Shaping a minibinder against an ArsR family regulator

The starting design is a 64-residue minibinder with three helices, set against a largely helical surface of an ArsR family transcriptional regulator from Cellulosilyticum. All structures and effects on binding described here are computed estimates, not measurements.

Target sequence: MQMRDVRNLIVELTNSEKDFLIYILDKLIKAKGYKLIVLRDQLVKLGYADKTIRNVIRLLAVAEIIKHHSTGRKQELISVCGIASFYNLIKELGVR

Starting binder sequence: SEEEDRAFLEGALRTKRIRERSPEAGQRAFEALVRAWARQQGVDPEEFLAFANETRESLENALQ

The predicted pose of the binder on its target:
């Protein structure tokens, strides 16, 4: 995904979606093997709306930046698979 | 593409194996891989290398 496409994706996000996107990208950068288990109930307790969490994960998966597998019970397994797009998104958002 | 990304991650895993026997050789192989792939993807090789070095363990373990 080119930088122009990354910018277009970001423009369409709500503030809540952008906040969660920044959060999840920071977690993925720090995650061993670029793999993360997302526990949606715990994130809801932190103040993220469940719809926001699901929407951002879906957008990243559709853009082929991550692979996503739901194991049920609001547990999502995600891993980075689109390295160039991941880097461009991080750079555009200033995550690191 | 998915194929290119997987080949890159396979390369990163190979540089991890080299690093286990020689840290210096592993790092040189990693940097060469990262620069070549960055050029192929149209991103700045030195900027991407800095990112890759910060996240090297994650890149090397992505296929494990």
């Amino acid at each position: 995904m080119q930088m122009r496409d990354v910018r277009n994706l970001i423009v369409e996000l709500t503030n809540s979606e952008k906040d969660f996107l920044i959060y999840i990208l920071d977690k993925l950068i720090k995650a061993k093997g670029y793999k993360l288990i997302v526990l949606r109930d715990q994130l809801v307790k932190l103040g993220y709306a469940d719809k926001t969490i699901r929407n951002v994960i879906r957008l990243l998966a559709v853009a082929e930046i991550i692979k996503h597998h739901s194991t049920g019970r609001k547990q999502e397994l995600i891993s980075v698979c689109g390295i160039a797009s991941f880097y461009n998104l991080i750079k555009e958002l200033g995550v690191r | 593409s998915e194929e290119e990304d997987r080949a890159f991650l396979e390369g990163a895993l190979r540089t991890k194996r080299i690093r286990e026997r020689s840290p210096e050789a592993g790092q040189r192989a990693f940097e060469a891989l990262v620069r070549a792939w960055a050029r192929q993807q149209g991103v700045d090789p030195e900027e991407f290398l800095a990112f890759a070095n910060e996240t090297r363990e994650s890149l090397e373990n992505a296929l494990q």

The middle of the interface is hydrophobic. The binder's F8, L9, W37, F48 and L59 surround target I83, while W37 and Q41 rest on target A84. Binder V43 and F48 meet target Y87, and F51 lies against target F86, Y87 and I90. Further along the binder's third helix, T55, S58 and L59 cover Y34 in a target loop, and A62 and Q64 make backbone hydrogen bonds to target K35. At the rim, binder E2, E47 and E54 form salt bridges with target K67, K91 and R96, respectively.

Each step makes substitutions in the best design so far, the incumbent, and is judged against it.

The first step is E57→H, and the predicted verdict is neutral. The glutamate, on the third helix, only grazes target K32, and the histidine finds no lasting partner. There seems to be little to lose here, and the starting design remains the incumbent.

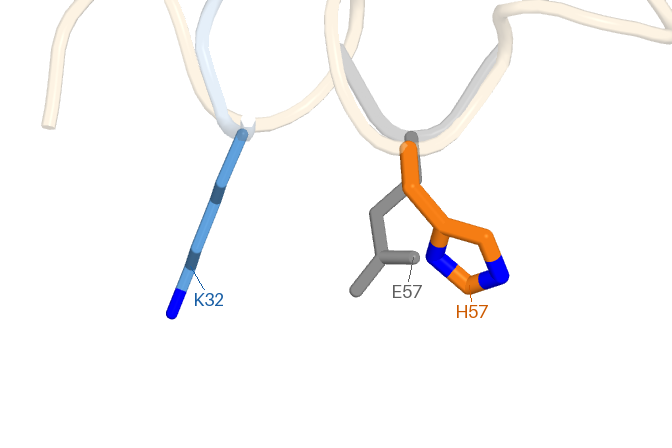
E57→H near target K32, with the old side chain in gray, the new one in orange and the target in blue. Each close-up shows one of several predicted models, with close polar atoms joined by dashes; a bond that most other predictions lack is treated as absent in the text.

Introducing L59→I leaves the predicted affinity about the same. Leucine touches both target Y34 and I83, whereas isoleucine, which branches closer to the backbone, keeps only Y34. Nearby, binder N61 picks up target K32 and S58 lets go of target G33. These small shifts may offset one another, and the substitution is not kept.

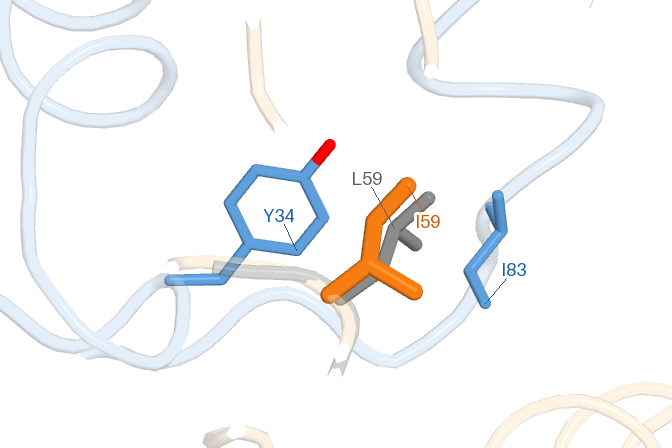
L59→I with target Y34 and I83.

Following E2→D + F8→E, the target is expected to be bound far more weakly than by the incumbent. On the first helix, E2 pairs with target K67 and F8 covers target I83; the variant cannot be placed reliably at all. A carboxylate facing the hydrocarbon of I83 is a plausible cause, though the shorter reach of aspartate could also matter.

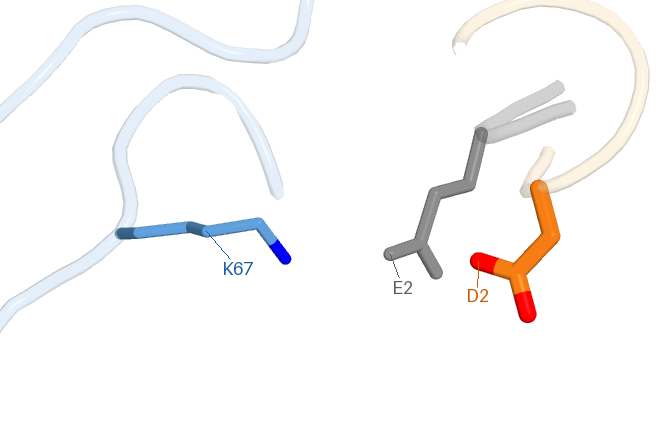
E2→D beside target K67, with the variant laid onto the incumbent's pose.

For T55→N + S58→A, the computed verdict is a large loss. In the incumbent, T55 both touches and hydrogen bonds to target Y34, while S58 bonds to the backbone of target A31 and lies against G33 and Y34. The variant has no dependable binding geometry. Its hold on this loop has probably suffered, but the pair alone cannot tell us which substitution is responsible.

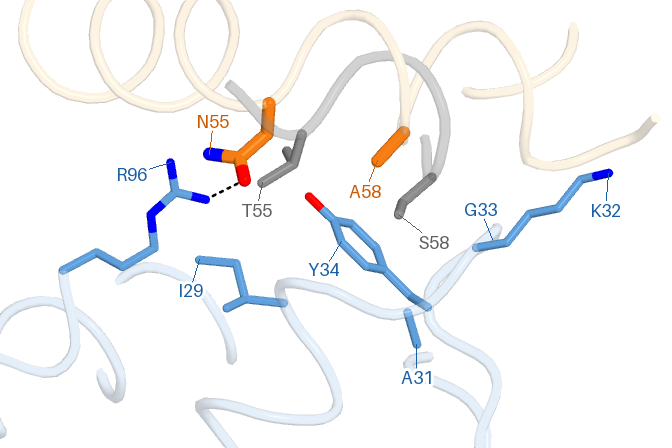
T55→N + S58→A with target I29, the A31 to Y34 loop and R96.

Introducing F51→M + A62→Y sharply lowers the predicted affinity. How the variant would sit is uncertain, so we must reason from the old contacts. Methionine offers target F86, Y87 and I90 a flexible chain in place of a broad ring, and tyrosine adds bulk where the binder's backbone bonds to target K35. Either could be costly.

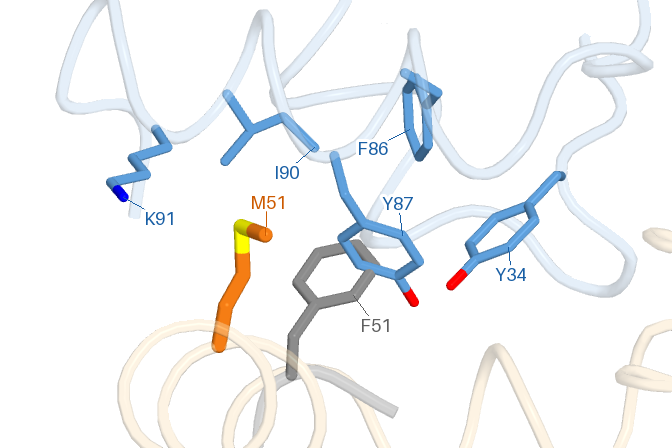
F51→M among target Y34, F86, Y87, I90 and K91.

With T55→N alone, the target is predicted to be bound less well than by the incumbent, and again no clear arrangement emerges. Threonine presents both a hydroxyl and a methyl group near target Y34. Asparagine can also hydrogen bond, but its flat, more polar amide presumably fits that ring less well. This substitution could therefore explain part of the loss seen when it is paired with S58→A.

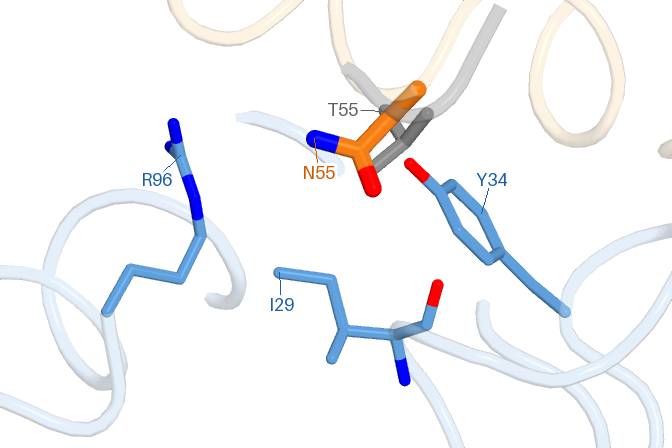
T55→N with target I29, Y34 and R96.

The next step is F48→L + S58→T, and the modelled verdict is a large loss. F48 spans target I83 and Y87, a surface that the smaller leucine may not cover. Threonine adds a branch where S58 lies close to target A31, G33 and Y34. Without a trustworthy placement of the variant, both explanations remain open.

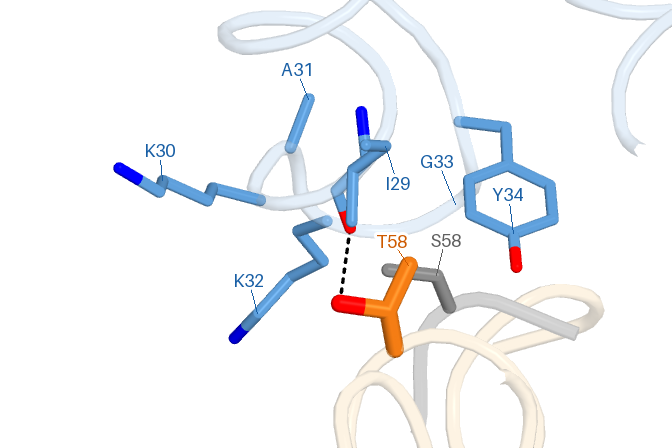
S58→T beside the target stretch from I29 to Y34.

Introducing S58→M decreases the predicted affinity. Methionine keeps the contact with target Y34 and leans on K30 and A31, but gives up serine's contact with G33 and its hydrogen bond to the A31 backbone. New contacts need not mean a better fit, and a long side chain may be awkward so near the loop.

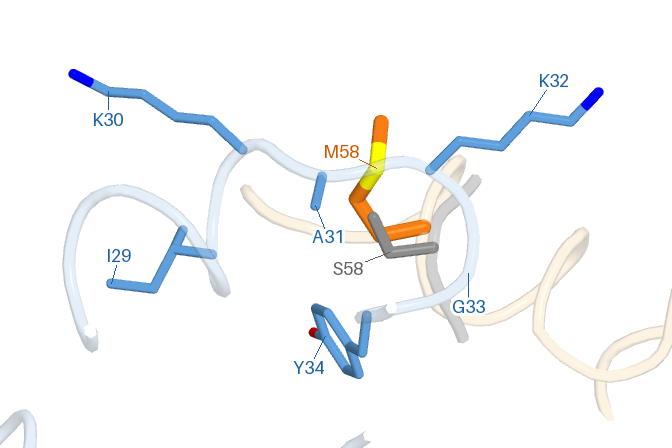
S58→M with target I29, K30, A31, K32, G33 and Y34.

After D5→E + F48→S, binding is expected to be much weaker than the incumbent's. D5 sits against target C81 and G82, and F48 against I83 and Y87, but the positions of their replacements are unresolved. A small polar serine would probably leave a hollow in the hydrophobic center, although the longer acid at position 5 may share the blame.

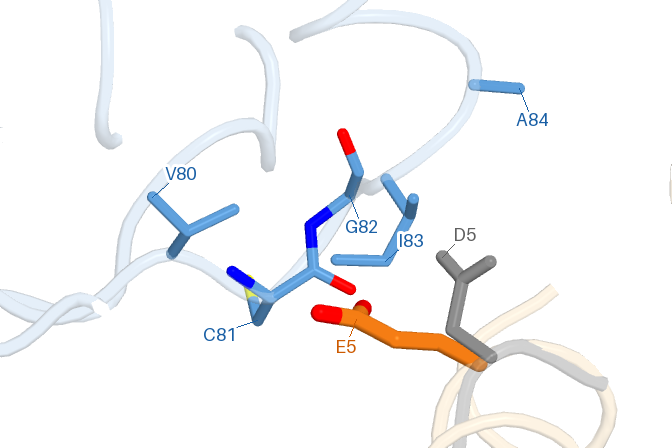
D5→E near target V80 to A84, with the variant superimposed on the incumbent's pose.

For T55→W, the predicted verdict is a large loss. Threonine's close fit with target Y34 gives way to a complex with no well-defined orientation. Tryptophan is probably too large for the space. Taken with the asparagine result, this suggests that the site depends on a compact shape as well as on hydrogen bonding.

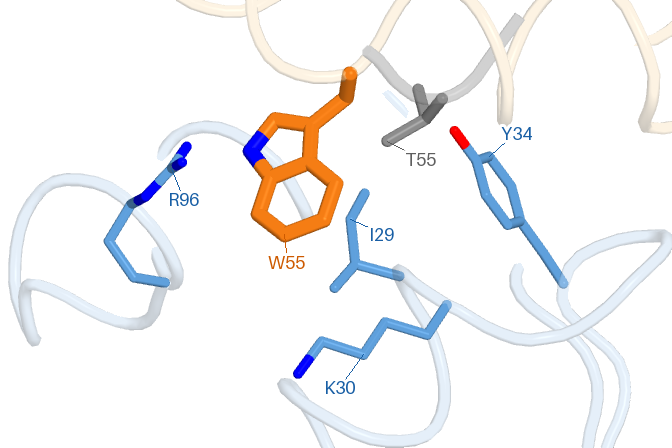
T55→W with target I29, K30, Y34 and R96.

Introducing F48→Q + F51→H greatly reduces the computed affinity. Together the two phenylalanines cover target I83, F86, Y87 and I90, and with both replaced the binder finds no convincing seat. Polar groups give up favorable contacts with water when buried, and this mostly nonpolar patch probably offers little in return.

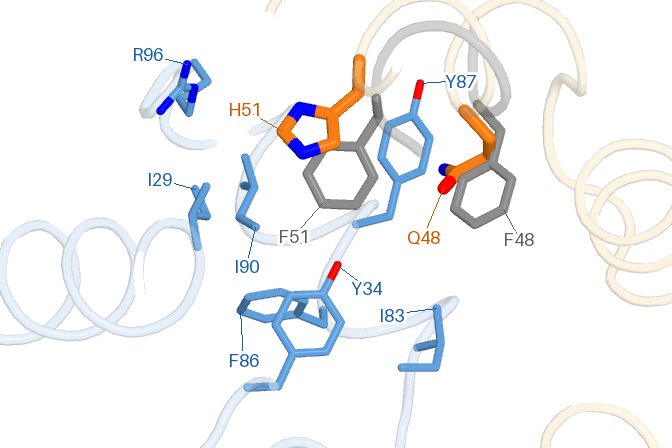
F48→Q + F51→H laid onto the incumbent's pose, with target residues including I83, F86, Y87 and I90.

Following E57→R, the target is predicted to be bound about as well as by the incumbent. Glutamate's glancing contact with target K32 disappears, and arginine makes no persistent contact of its own. Since an acid, a histidine and a base all perform alike, position 57 appears to contribute little to the interface. The incumbent stays.

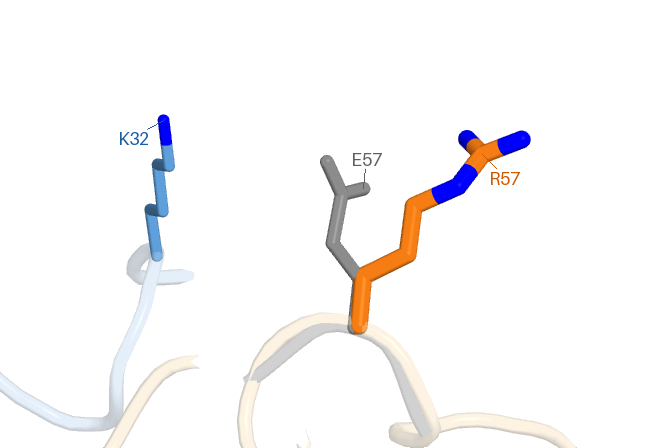
E57→R near target K32.

The step F51→Y + E54→K brings a predicted loss. Tyrosine adds a hydroxyl to the ring that sits among target F86, Y87 and I90, and lysine reverses the charge that pairs with target R96. The variant's contacts cannot be read with confidence, and on chemistry alone either substitution could be unfavorable.

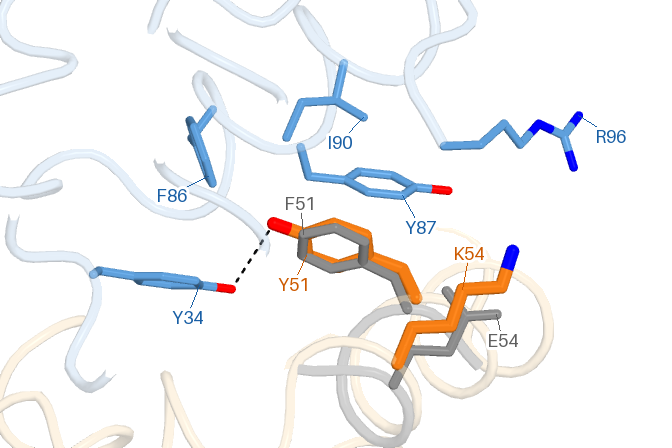
F51→Y + E54→K with target Y34, F86, Y87, I90 and R96.

Introducing E54→K by itself leaves the modelled affinity essentially unchanged, so it is not kept. The salt bridge is replaced by a positive charge close to target R96. Meanwhile, binder T55 and S58 gain hydrogen bonds to the backbone of target I29, and S58 loses touch with target G33. The new bonds may compensate, or water may screen the charges at this edge. By inference, F51→Y is the likelier source of the previous loss.

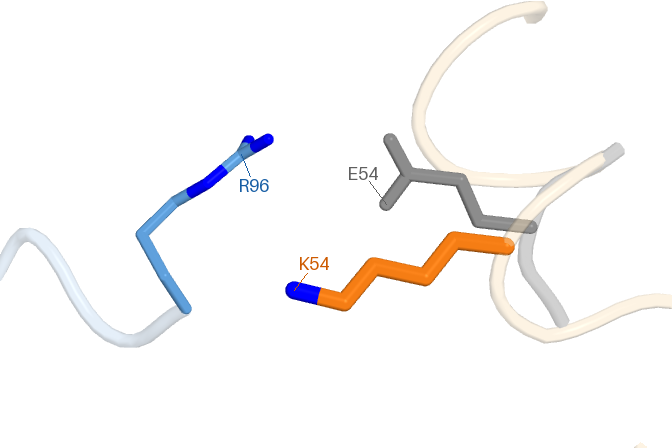
E54→K beside target R96.

Following V43→L, the target is predicted to be bound far better than by the incumbent. From the loop between the binder's second and third helices, valine reaches only target Y87. Leucine, longer by one carbon, reaches A84 as well. Binder E47 also gains a hydrogen bond to target Y87, while S58 slips off target G33. Leucine probably fills spare room at the edge of the hydrophobic patch, and this variant becomes the incumbent.

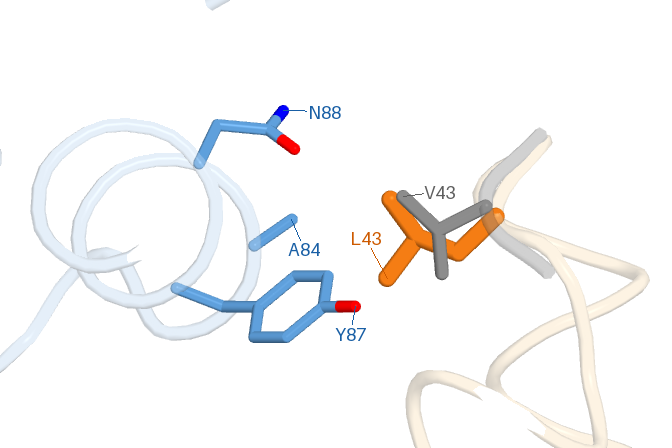
V43→L with target A84, Y87 and N88.

On this new background, F8→V + L59→R receives a computed verdict of a large loss. In the incumbent, F8 rests on target I83 and L59 on target Y34, whereas the variant has no reliable docking position. Valine may fall short of I83, and arginine brings a charge to a nonpolar contact. The two effects cannot be separated here.

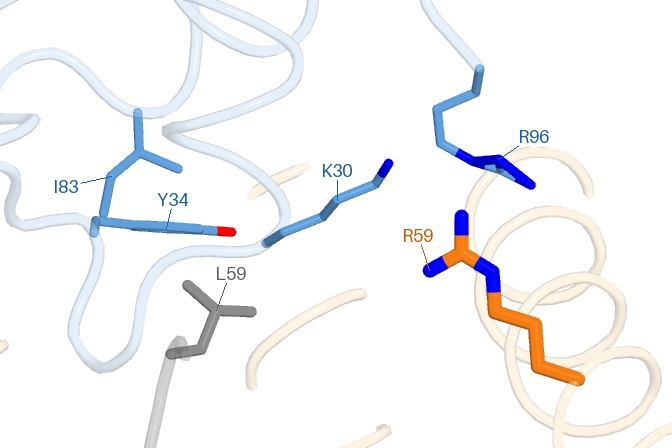
L59→R overlaid on the incumbent's pose, with target K30, Y34, I83 and R96.

Introducing T55→H + S58→N strongly decreases the predicted affinity. Histidine touches target I29 and abandons threonine's contact and hydrogen bond with Y34. Asparagine bonds to the target backbone at A31 and G33, where the incumbent's serine uses I29 and A31, and it touches K32, G33 and Y34. Binder L59 regains target I83, but F51 loses target F86 and I90. One reading is that larger residues at the loop shift the third helix, at the expense of hydrophobic packing further along it.

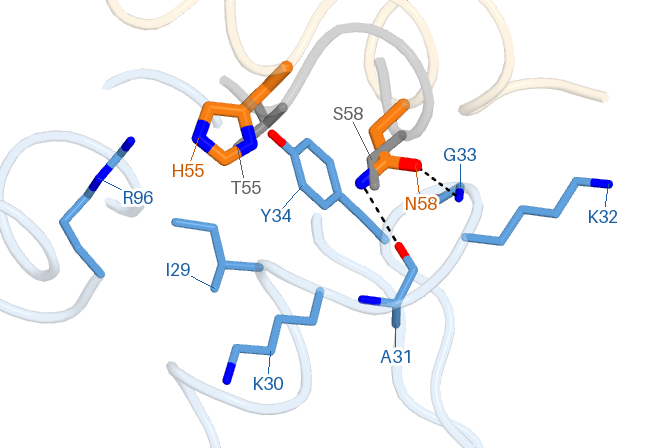
T55→H + S58→N with target I29 to Y34 and R96.

Following W37→Y + S58→A, the target is expected to be bound better than by the incumbent. On the second helix, tyrosine keeps tryptophan's contacts with target I83 and A84 and adds a hydrogen bond to the A84 backbone. Alanine stays against target Y34 while giving up serine's bonds to the I29 and A31 backbone. Binder D5 trades a hydrogen bond to the backbone of target I83 for contact with G82, and binder Q41 and L59 settle onto target A84 and I83, respectively. The new bond and closer packing plausibly outweigh the bonds lost, though neither substitution can be credited alone. Both are carried forward.

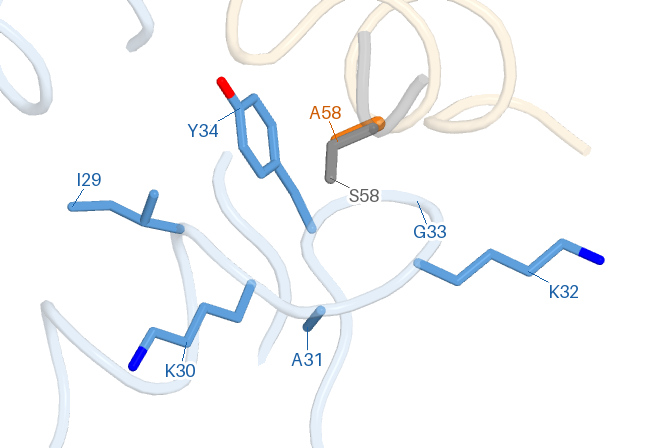
S58→A beside target residues I29 to Y34.

The best design overall is therefore W37→Y + V43→L + S58→A. It is predicted to bind far better than the starting design, and its interface is modelled with confidence.

Final binder sequence: SEEEDRAFLEGALRTKRIRERSPEAGQRAFEALVRAYARQQGLDPEEFLAFANETREALENALQ

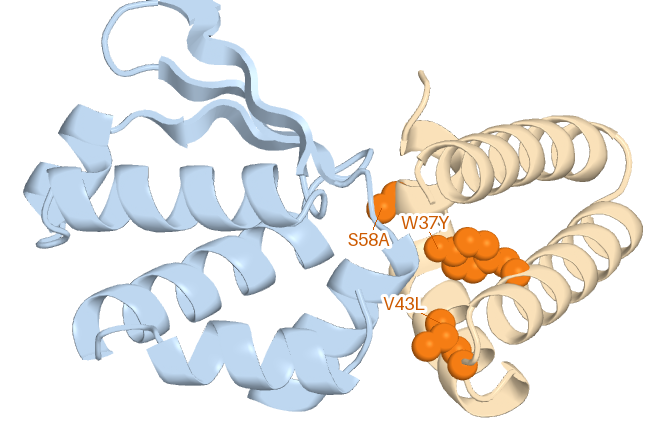
The whole final complex, with the target in pale blue, the binder in pale orange and the side chains from W37→Y + V43→L + S58→A as orange spheres.

The predictions favor a binder that gives target I83, A84, F86, Y87 and I90 a continuous hydrophobic cover. Binder F8, L9, F48, F51 and L59 supply much of it, and leucine at 43 extends it in the clearest single improvement. Every variant that replaces one of these phenylalanines fares worse, though each also carries a second substitution. Position 37 suits an aromatic ring, with tyrosine able to bond to the target backbone as well.

Around target Y34, the predictions favor compact side chains: threonine at binder position 55, and alanine or serine at 58, with alanine favored in the company of Y37. Parts of the rim are more forgiving, since binder positions 54 and 57 each accept a reversed charge. What to avoid, on this evidence, is extra bulk against the Y34 loop and smaller, polar or charged replacements for the phenylalanines over the hydrophobic patch.